# Nanobody replacements against a SnoaL-like protein

The target was a SnoaL-like domain-containing protein from Flavobacteriales. Its site spanned helix, strands and loops, with aromatic and aliphatic side chains alongside several acidic ones.

Target sequence: MIQSVNGEVNNATLIQSVMSAYCRRLDLQQWEDWRFLMSDDATFEFENVEGQRIAYFNDPTEFIKVCIDHLKDTVTVHHLHNSEILSMDEGSAEVVWAMEDRLYFSKTDSREESYFHGYGHYHISFVKNTEKWLISKLKLKRVRMEQQ

Starting nanobody: QVQLQESGGGLVQAGGSLRLSCAASGRIFINYVIGWFRQAPGKEREFVAAILLANDDTKYVDSVKGRFTISRDNSKNTVYLEMNSLKPEDTAVYYCGATYSMYDAWDNERLYKYWGQGTQVTVSS

A model of the two together, with the target as the first chain:
């Protein structure tokens, strides 16, 4: 059954919606609305294909400032794919998504190729605050990165 | 925002040495990569060397391995390119640039968002 028995949206569906909004708001560069998906103490970690940490942020404001700066004049496309719930209780969850992203220059000429195309897994920790699920930890483990 | 300024270029005899400096100012995040690129007349800009500020990991183009060393001085927000055993084919304008490490694409000039003005290196035979 897709709908809940008594009309409530289940936690797995709400969490999927948070990560869908994460990708859409990032691609639309809706930075303030993007921030609302993150807990105040959220951390963000990026590992290369060798499993080495290449970036780490322990402050959502700092992470967003870096993204604003880096993605200026860039069009991004972030797609989530299959997910795996590793754990879930009333107030926390751990979920992994397969994902890919592409970065394009935002020039008006006929450039069709991305200058970056990456594949990996988002390992996301969630906490529930009142009635909202928030990202408390995001780790991107790269599997493949291609560039022009 | 980051501002970058190169210095240390000049004229040198083949076999000689130079040290280039890239002074970074503004907001410097530990997640930056600082890279050196060069452009000879009539050629495209090519990658030379880069360093990740978070852990000092480095990358070099094959043609400079063993001759060039990239390093940094934490107290000065300055990245250095030590160039030894210089050859006439090293003649170029050298640029430093900055990118974010999240994409692990240190040799891709298209990911570099900030650039200095360049410093000329001329190697005479």
């Amino acid at each position: 059954m897709i709908q809940s028995v008594n009309g409530e949206v289940n936690n797995a569906t709400l969490i999927q919606s948070v990560m869908s909004a994460y990708c859409r708001r990032l691609d639309l560069q809706q930075w303030e609305d993007w921030r609302f998906l993150m807990s105040d103490d959220a951390t963000f970690e990026f590992e290369n294909v060798e499993g080495q940490r290449i970036a780490y942020f322990n402050d959502p404001t700092e992470f967003i400032k870096v993204c604003i700066d880096h993605l200026k004049d860039t069009v991004t496309v972030h797609h989530l794919h299959n997910s795996e719930i590793l754990s879930m209780d009333e107030g926390s969850a751990e979920v992994v998504w397969a994902m890919e992203d592409r970065l394009y220059f935002s020039k008006t000429d006929s450039r069709e190729e991305s200058y970056f195309h990456g594949y990996g897994h988002y390992h996301i920790s969630f906490v529930k605050n009142t009635e909202k699920w928030l990202i408390s930890k995001l780790k991107l483990k790269r599997v493949r990165m291609e560039q022009q | 925002q980051v501002q970058l300024q190169e210095s240390g270029g000049g004229l040198v005899q083949a076999g000689g040495s130079l040290r280039l400096s890239c002074a970074a100012s503004g907001r410097i995040f530990i997640n930056y990569v600082i890279g050196w690129f060069r452009q000879a007349p009539g050629k495209e800009r090519e990658f030379v060397a880069a360093i990740l500020l978070a852990n000092d990991d480095t990358k070099y183009v094959d043609s400079v391995k063993g001759r060039f060393t990239i390093s940094r001085d934490n107290s000065k927000n300055t990245v250095y390119l030590e160039m030894n055993s210089l050859k006439p084919e090293d003649t170029a304008v050298y640029y430093c640039g900055a990118t974010y490490s999240m994409y692990d694409a240190w040799d891709n000039e298209r990911l570099y968002k900030y650039w200095g003005q360049g410093t000329q290196v001329t190697v005479s035979s």

All structures and binding outcomes here were computed, and none was measured. Numbering runs sequentially along each chain, not by an antibody scheme, and residues belong to the binder unless marked as the target's. Each step was built from, and compared with, the parent: the best design up to that point.

## Step 1: L52S/Y100K/D104F

With L52S/Y100K/D104F, predicted affinity fell sharply. In CDR3, Y100 had lain against target V66, D69 and H70, hydrogen-bonding to that aspartate, while D104 had met target N48, I54 and M145. L52, in CDR2, had grazed target I54. The variant could not be placed reliably, so no single replacement could be blamed.

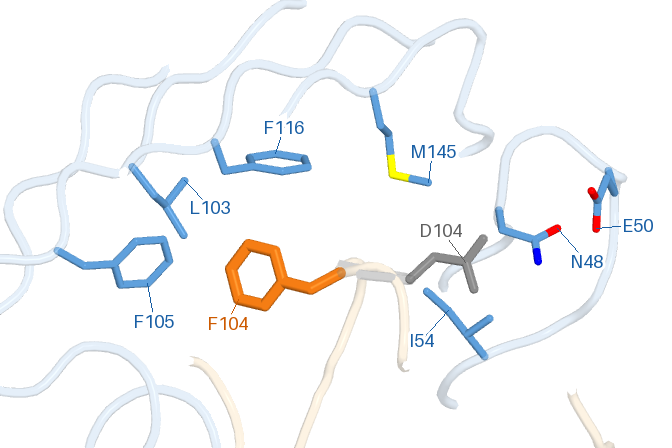
D104F near target N48, E50, I54 and M145, with the old side chain gray, the new one orange and target residues blue. Each close-up shows one of several predicted models, with close polar atoms joined by dashes; some don't hold up in repeat predictions, and the text doesn't count them.

## Step 2: N108F/Y114D

The N108F/Y114D variant was the stronger predicted binder and became the parent. In CDR3, N108 had reached only target Q147, whereas phenylalanine also met target F105, S114, Y115, F116 and Q148. D114 gave up a hydrogen bond to target D69 and put a like charge beside it. The aromatic packing probably outweighed that cost, though neither replacement was tested alone.

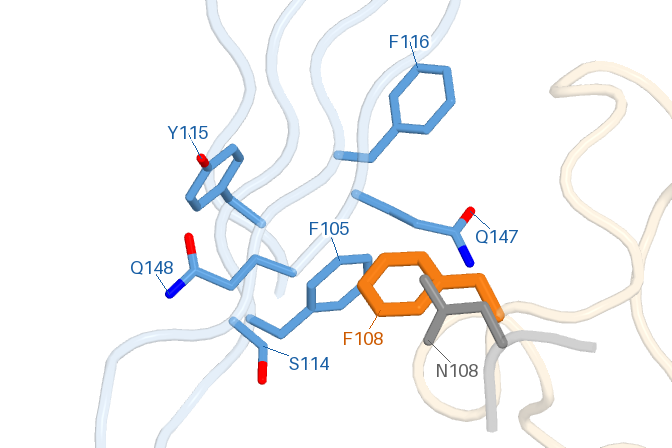
N108F with target F105, Y115, F116 and Q147.

## Step 3: D57S/Y100D

Modelling D57S/Y100D suggested poorer binding. D100 kept contact with target V66 but lost target D69 and H70, plausibly because aspartate was too short and ill suited to an acidic neighbour. In CDR2, D57S removed only a glancing contact with target Q52.

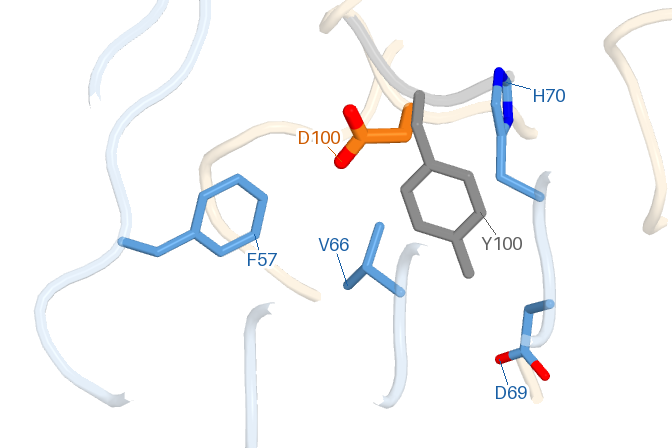
Y100D with target V66, D69 and H70.

## Step 4: S101A/D104E/F108A

Introduced into CDR3, S101A/D104E/F108A severely impaired predicted binding. A101 lost serine's hydrogen bond to the backbone of target I54, E104 retained only target M145, and A108 made no lasting contact. Leaving the target's aromatic patch uncovered was a likely contributor.

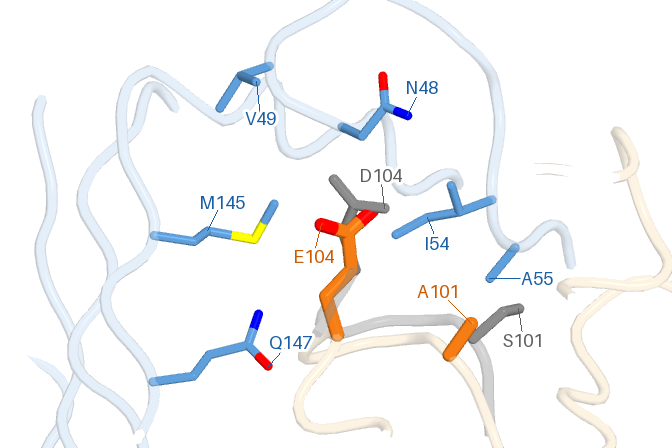
D104E and S101A with target N48, I54 and M145.

## Step 5: F108L

There was reason to expect weaker binding from F108L. Of the ring's partners, leucine held only target Y115. Hydrophobicity alone seemed insufficient here, where a broad, flat ring could span several aromatic side chains.

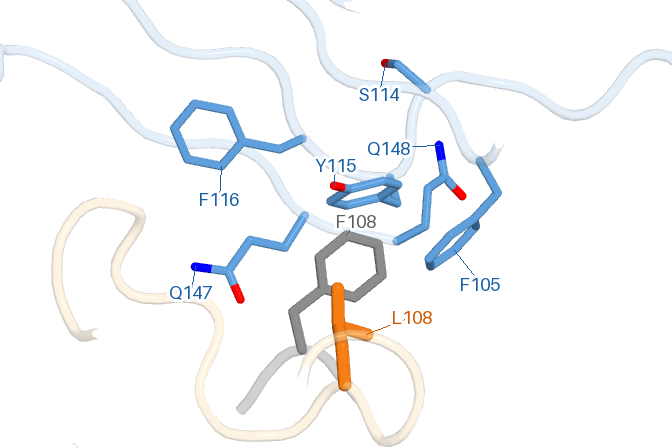
F108L with target F105, Y115 and F116.

## Step 6: D57S

With D57S alone, predicted affinity rose, and the replacement was carried forward. Serine made no stable target contact. Elsewhere, W106 gained target I54 and K113 lost a hydrogen bond to target T74. These shifts did not clearly explain the gain, but the result pointed to Y100D as the liability in step 3.

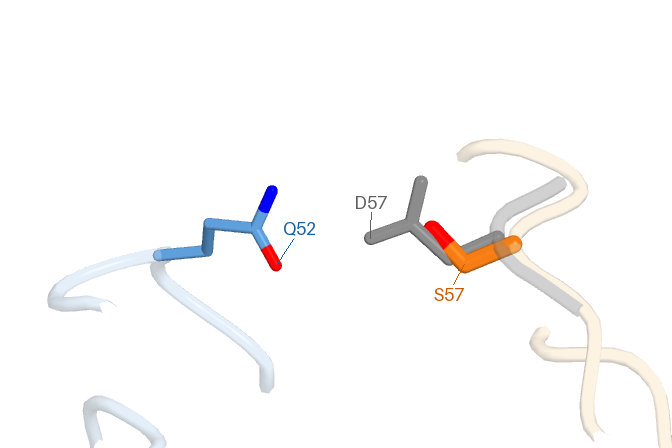
D57S with target Q52.

## Step 7: Y103T

The Y103T variant was computed to be the weaker binder. This CDR3 tyrosine had rested against target H70, L103 and F116, while threonine met only target M145. The small side chain apparently could not bridge helix and strands.

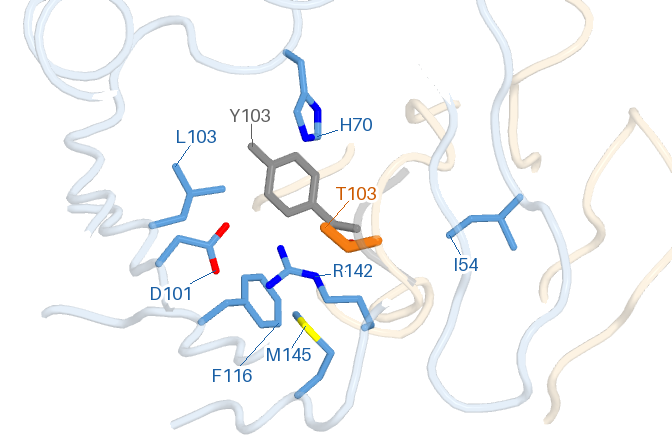
Y103T with target H70, L103, F116 and M145.

## Step 8: Y103W/A105Y/R110E

Calculations on Y103W/A105Y/R110E suggested much poorer binding. W103 traded target F116 for target L71, Y105 added target M145, and E110 lost arginine's hydrogen bond to target S114. F108 also lost target Y115. Two enlarged side chains may have displaced CDR3, although the charge reversal could equally have mattered.

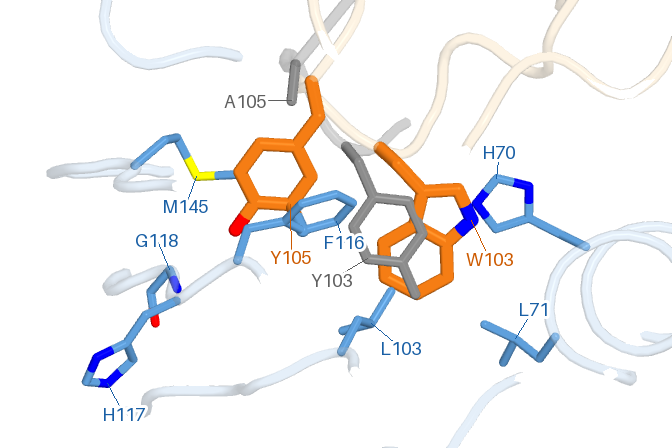
Y103W and A105Y with target H70, L71, F116 and M145.

## Step 9: M102L/Y103P

Placed in the parent, M102L/Y103P impaired modelled binding. L102 stayed on target F46 but exchanged target F57 and V66 for target I54 and A55, adding a backbone hydrogen bond to target H70. P103 kept tyrosine's partners, yet A105 and F108 both left target F116. Proline's constrained backbone may have reshaped the loop.

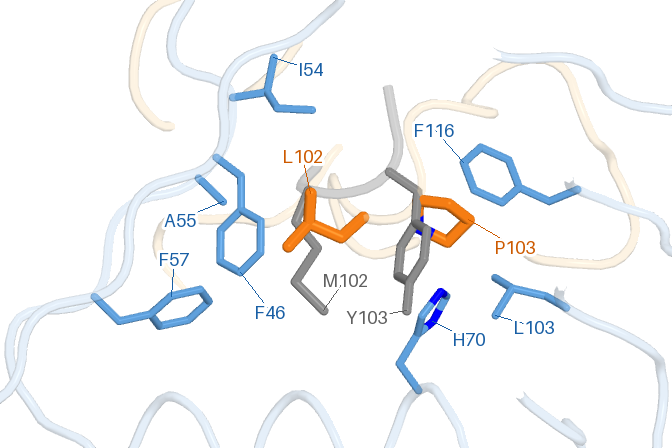
M102L and Y103P with target F46, F57, H70 and F116.

## Step 10: M102L

M102L alone was expected to weaken binding. Leucine kept target F46, F57 and V66 and added target H70, so its own contacts did not explain the loss. However, Y103 lost target F116, and D104 lost target I54 and M145. A branched side chain perhaps accommodated its neighbours less well than flexible methionine.

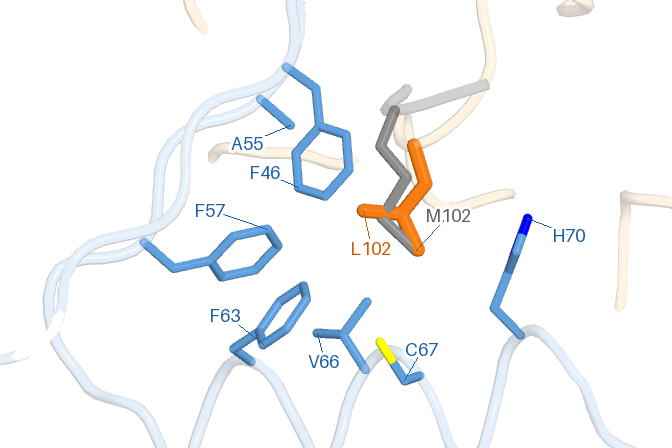
M102L with target F46, F57, V66 and H70.

## Step 11: L52I

With L52I, predicted affinity held about steady, and the parent was retained. Both isomers leaned on target I54 from CDR2, suggesting tolerance for either shape. New contacts from A54 and N55, alongside a lost one from W106, brought no net benefit.

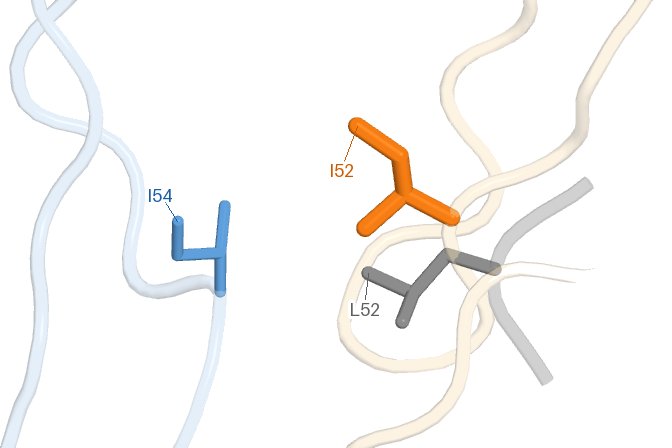
L52I with target I54.

## Step 12: R27H/Y103F/D104P

The R27H/Y103F/D104P variant was a far weaker predicted binder. In CDR1, H27 removed a like-charge pairing with target K65 but formed no lasting contact. F103 shifted from target L103 and F116 toward the helix, and P104 lost target N48 and I54. Y100 also lost its hydrogen bond to target D69, suggesting a wider disturbance of CDR3.

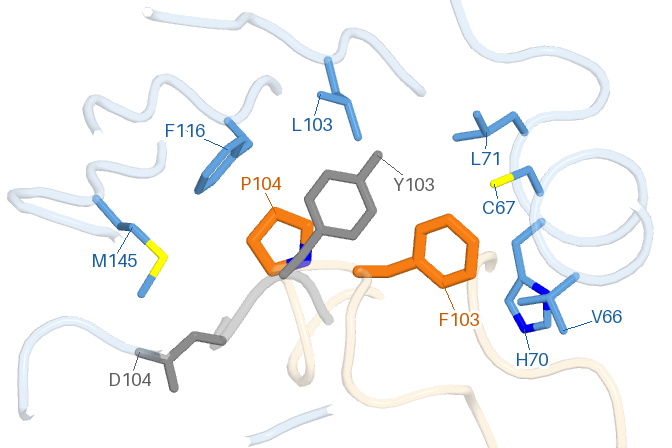
Y103F and D104P with target V66, H70, F116 and M145.

## Step 13: I30D/A54M/D114Y

Modelling I30D/A54M/D114Y suggested better binding, and it became the parent. In CDR2, methionine reached target R53, I54 and A55, where alanine had made no persistent contact. Y114 restored the hydrogen bond to target D69, while position 30 in CDR1 stayed off the interface. Both new interactions plausibly helped, but their shares were not separated.

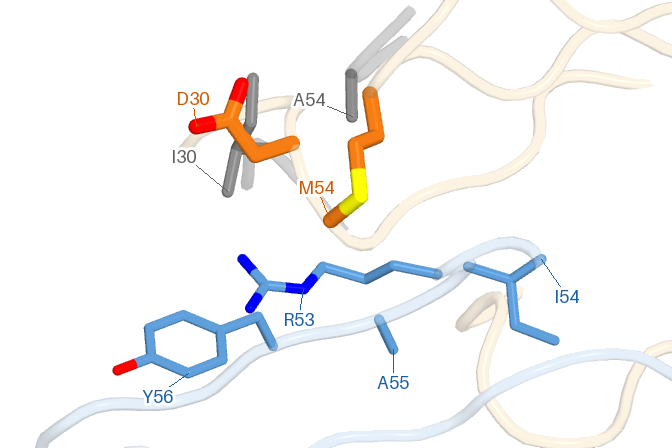
A54M and I30D with target R53, I54, A55 and Y56.

## Step 14: S101A/A105V

Introducing S101A/A105V had essentially no effect on predicted binding, and the pair was not kept. A101 replaced a hydrogen bond to the backbone of target I54 with packing against that residue, and V105 met target F116 as alanine had. This tolerance made S101A a less likely culprit in step 4.

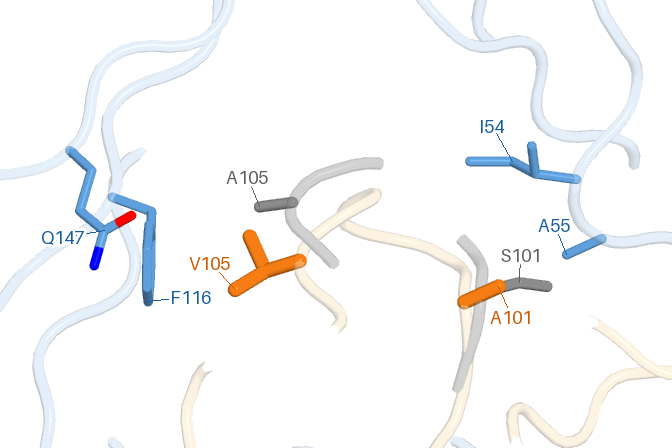
A105V and S101A with target I54 and F116.

## Step 15: D104I

D104I was expected to make binding neither stronger nor weaker, so the parent stood. Isoleucine kept target I54, lost target N48 and M145, and gained a backbone hydrogen bond to target Q147, while D107 lost its own bond there. Gains and losses may have cancelled.

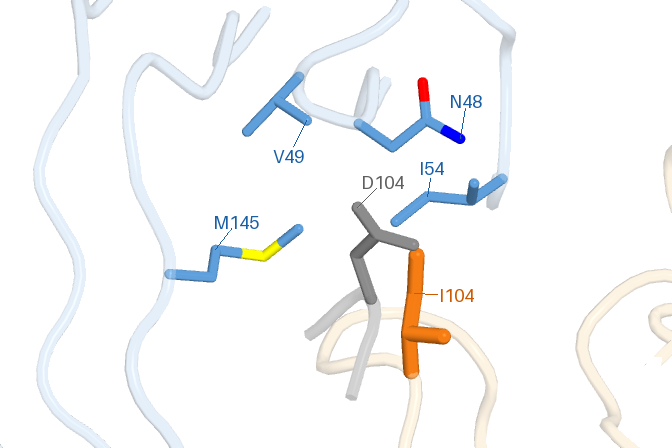
D104I with target N48, I54 and M145.

## The design carrying I30D/A54M/D57S/N108F

The best design came from step 13 and was predicted to bind far better than the start, with a confidently modelled interface. It carried I30D/A54M/D57S/N108F, position 114 having returned to tyrosine.

Final sequence: QVQLQESGGGLVQAGGSLRLSCAASGRIFDNYVIGWFRQAPGKEREFVAAILLMNDSTKYVDSVKGRFTISRDNSKNTVYLEMNSLKPEDTAVYYCGATYSMYDAWDFERLYKYWGQGTQVTVSS

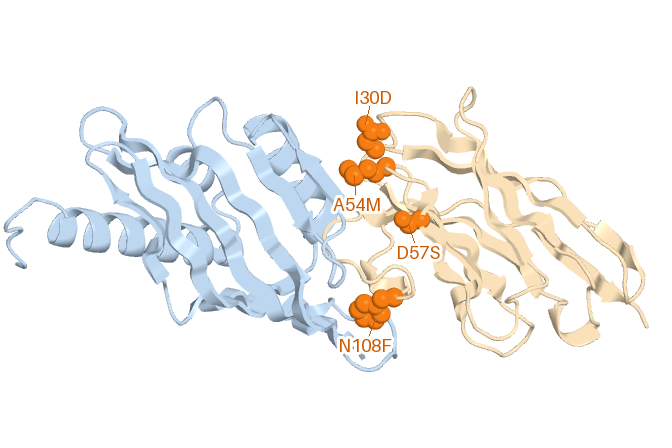
The final complex, with the target pale blue, the binder pale orange and side chains that differ from the start as orange spheres.

## What this target wants

The predictions favored an interface carried by CDR3: tyrosine at 100 against the helix around target D69, methionine at 102 on target F46 and F57, tyrosine at 103 between target H70 and F116, and phenylalanine at 108 across target F105, Y115 and F116. They also favored serine over aspartate at 57. M54 along the target strand and Y114 bonded to target D69 were supported only as a group with D30.

Modest aliphatic replacements at 52, 101, 104 and 105 were tolerated without predicted gain. The models argued against smaller side chains at 103 or 108, leucine at 102 and, by inference, a charge at 100. Proline at 103 or 104, larger rings at 103 and 105, and glutamate at 110 appeared only in losing combinations, so their individual costs remained uncertain.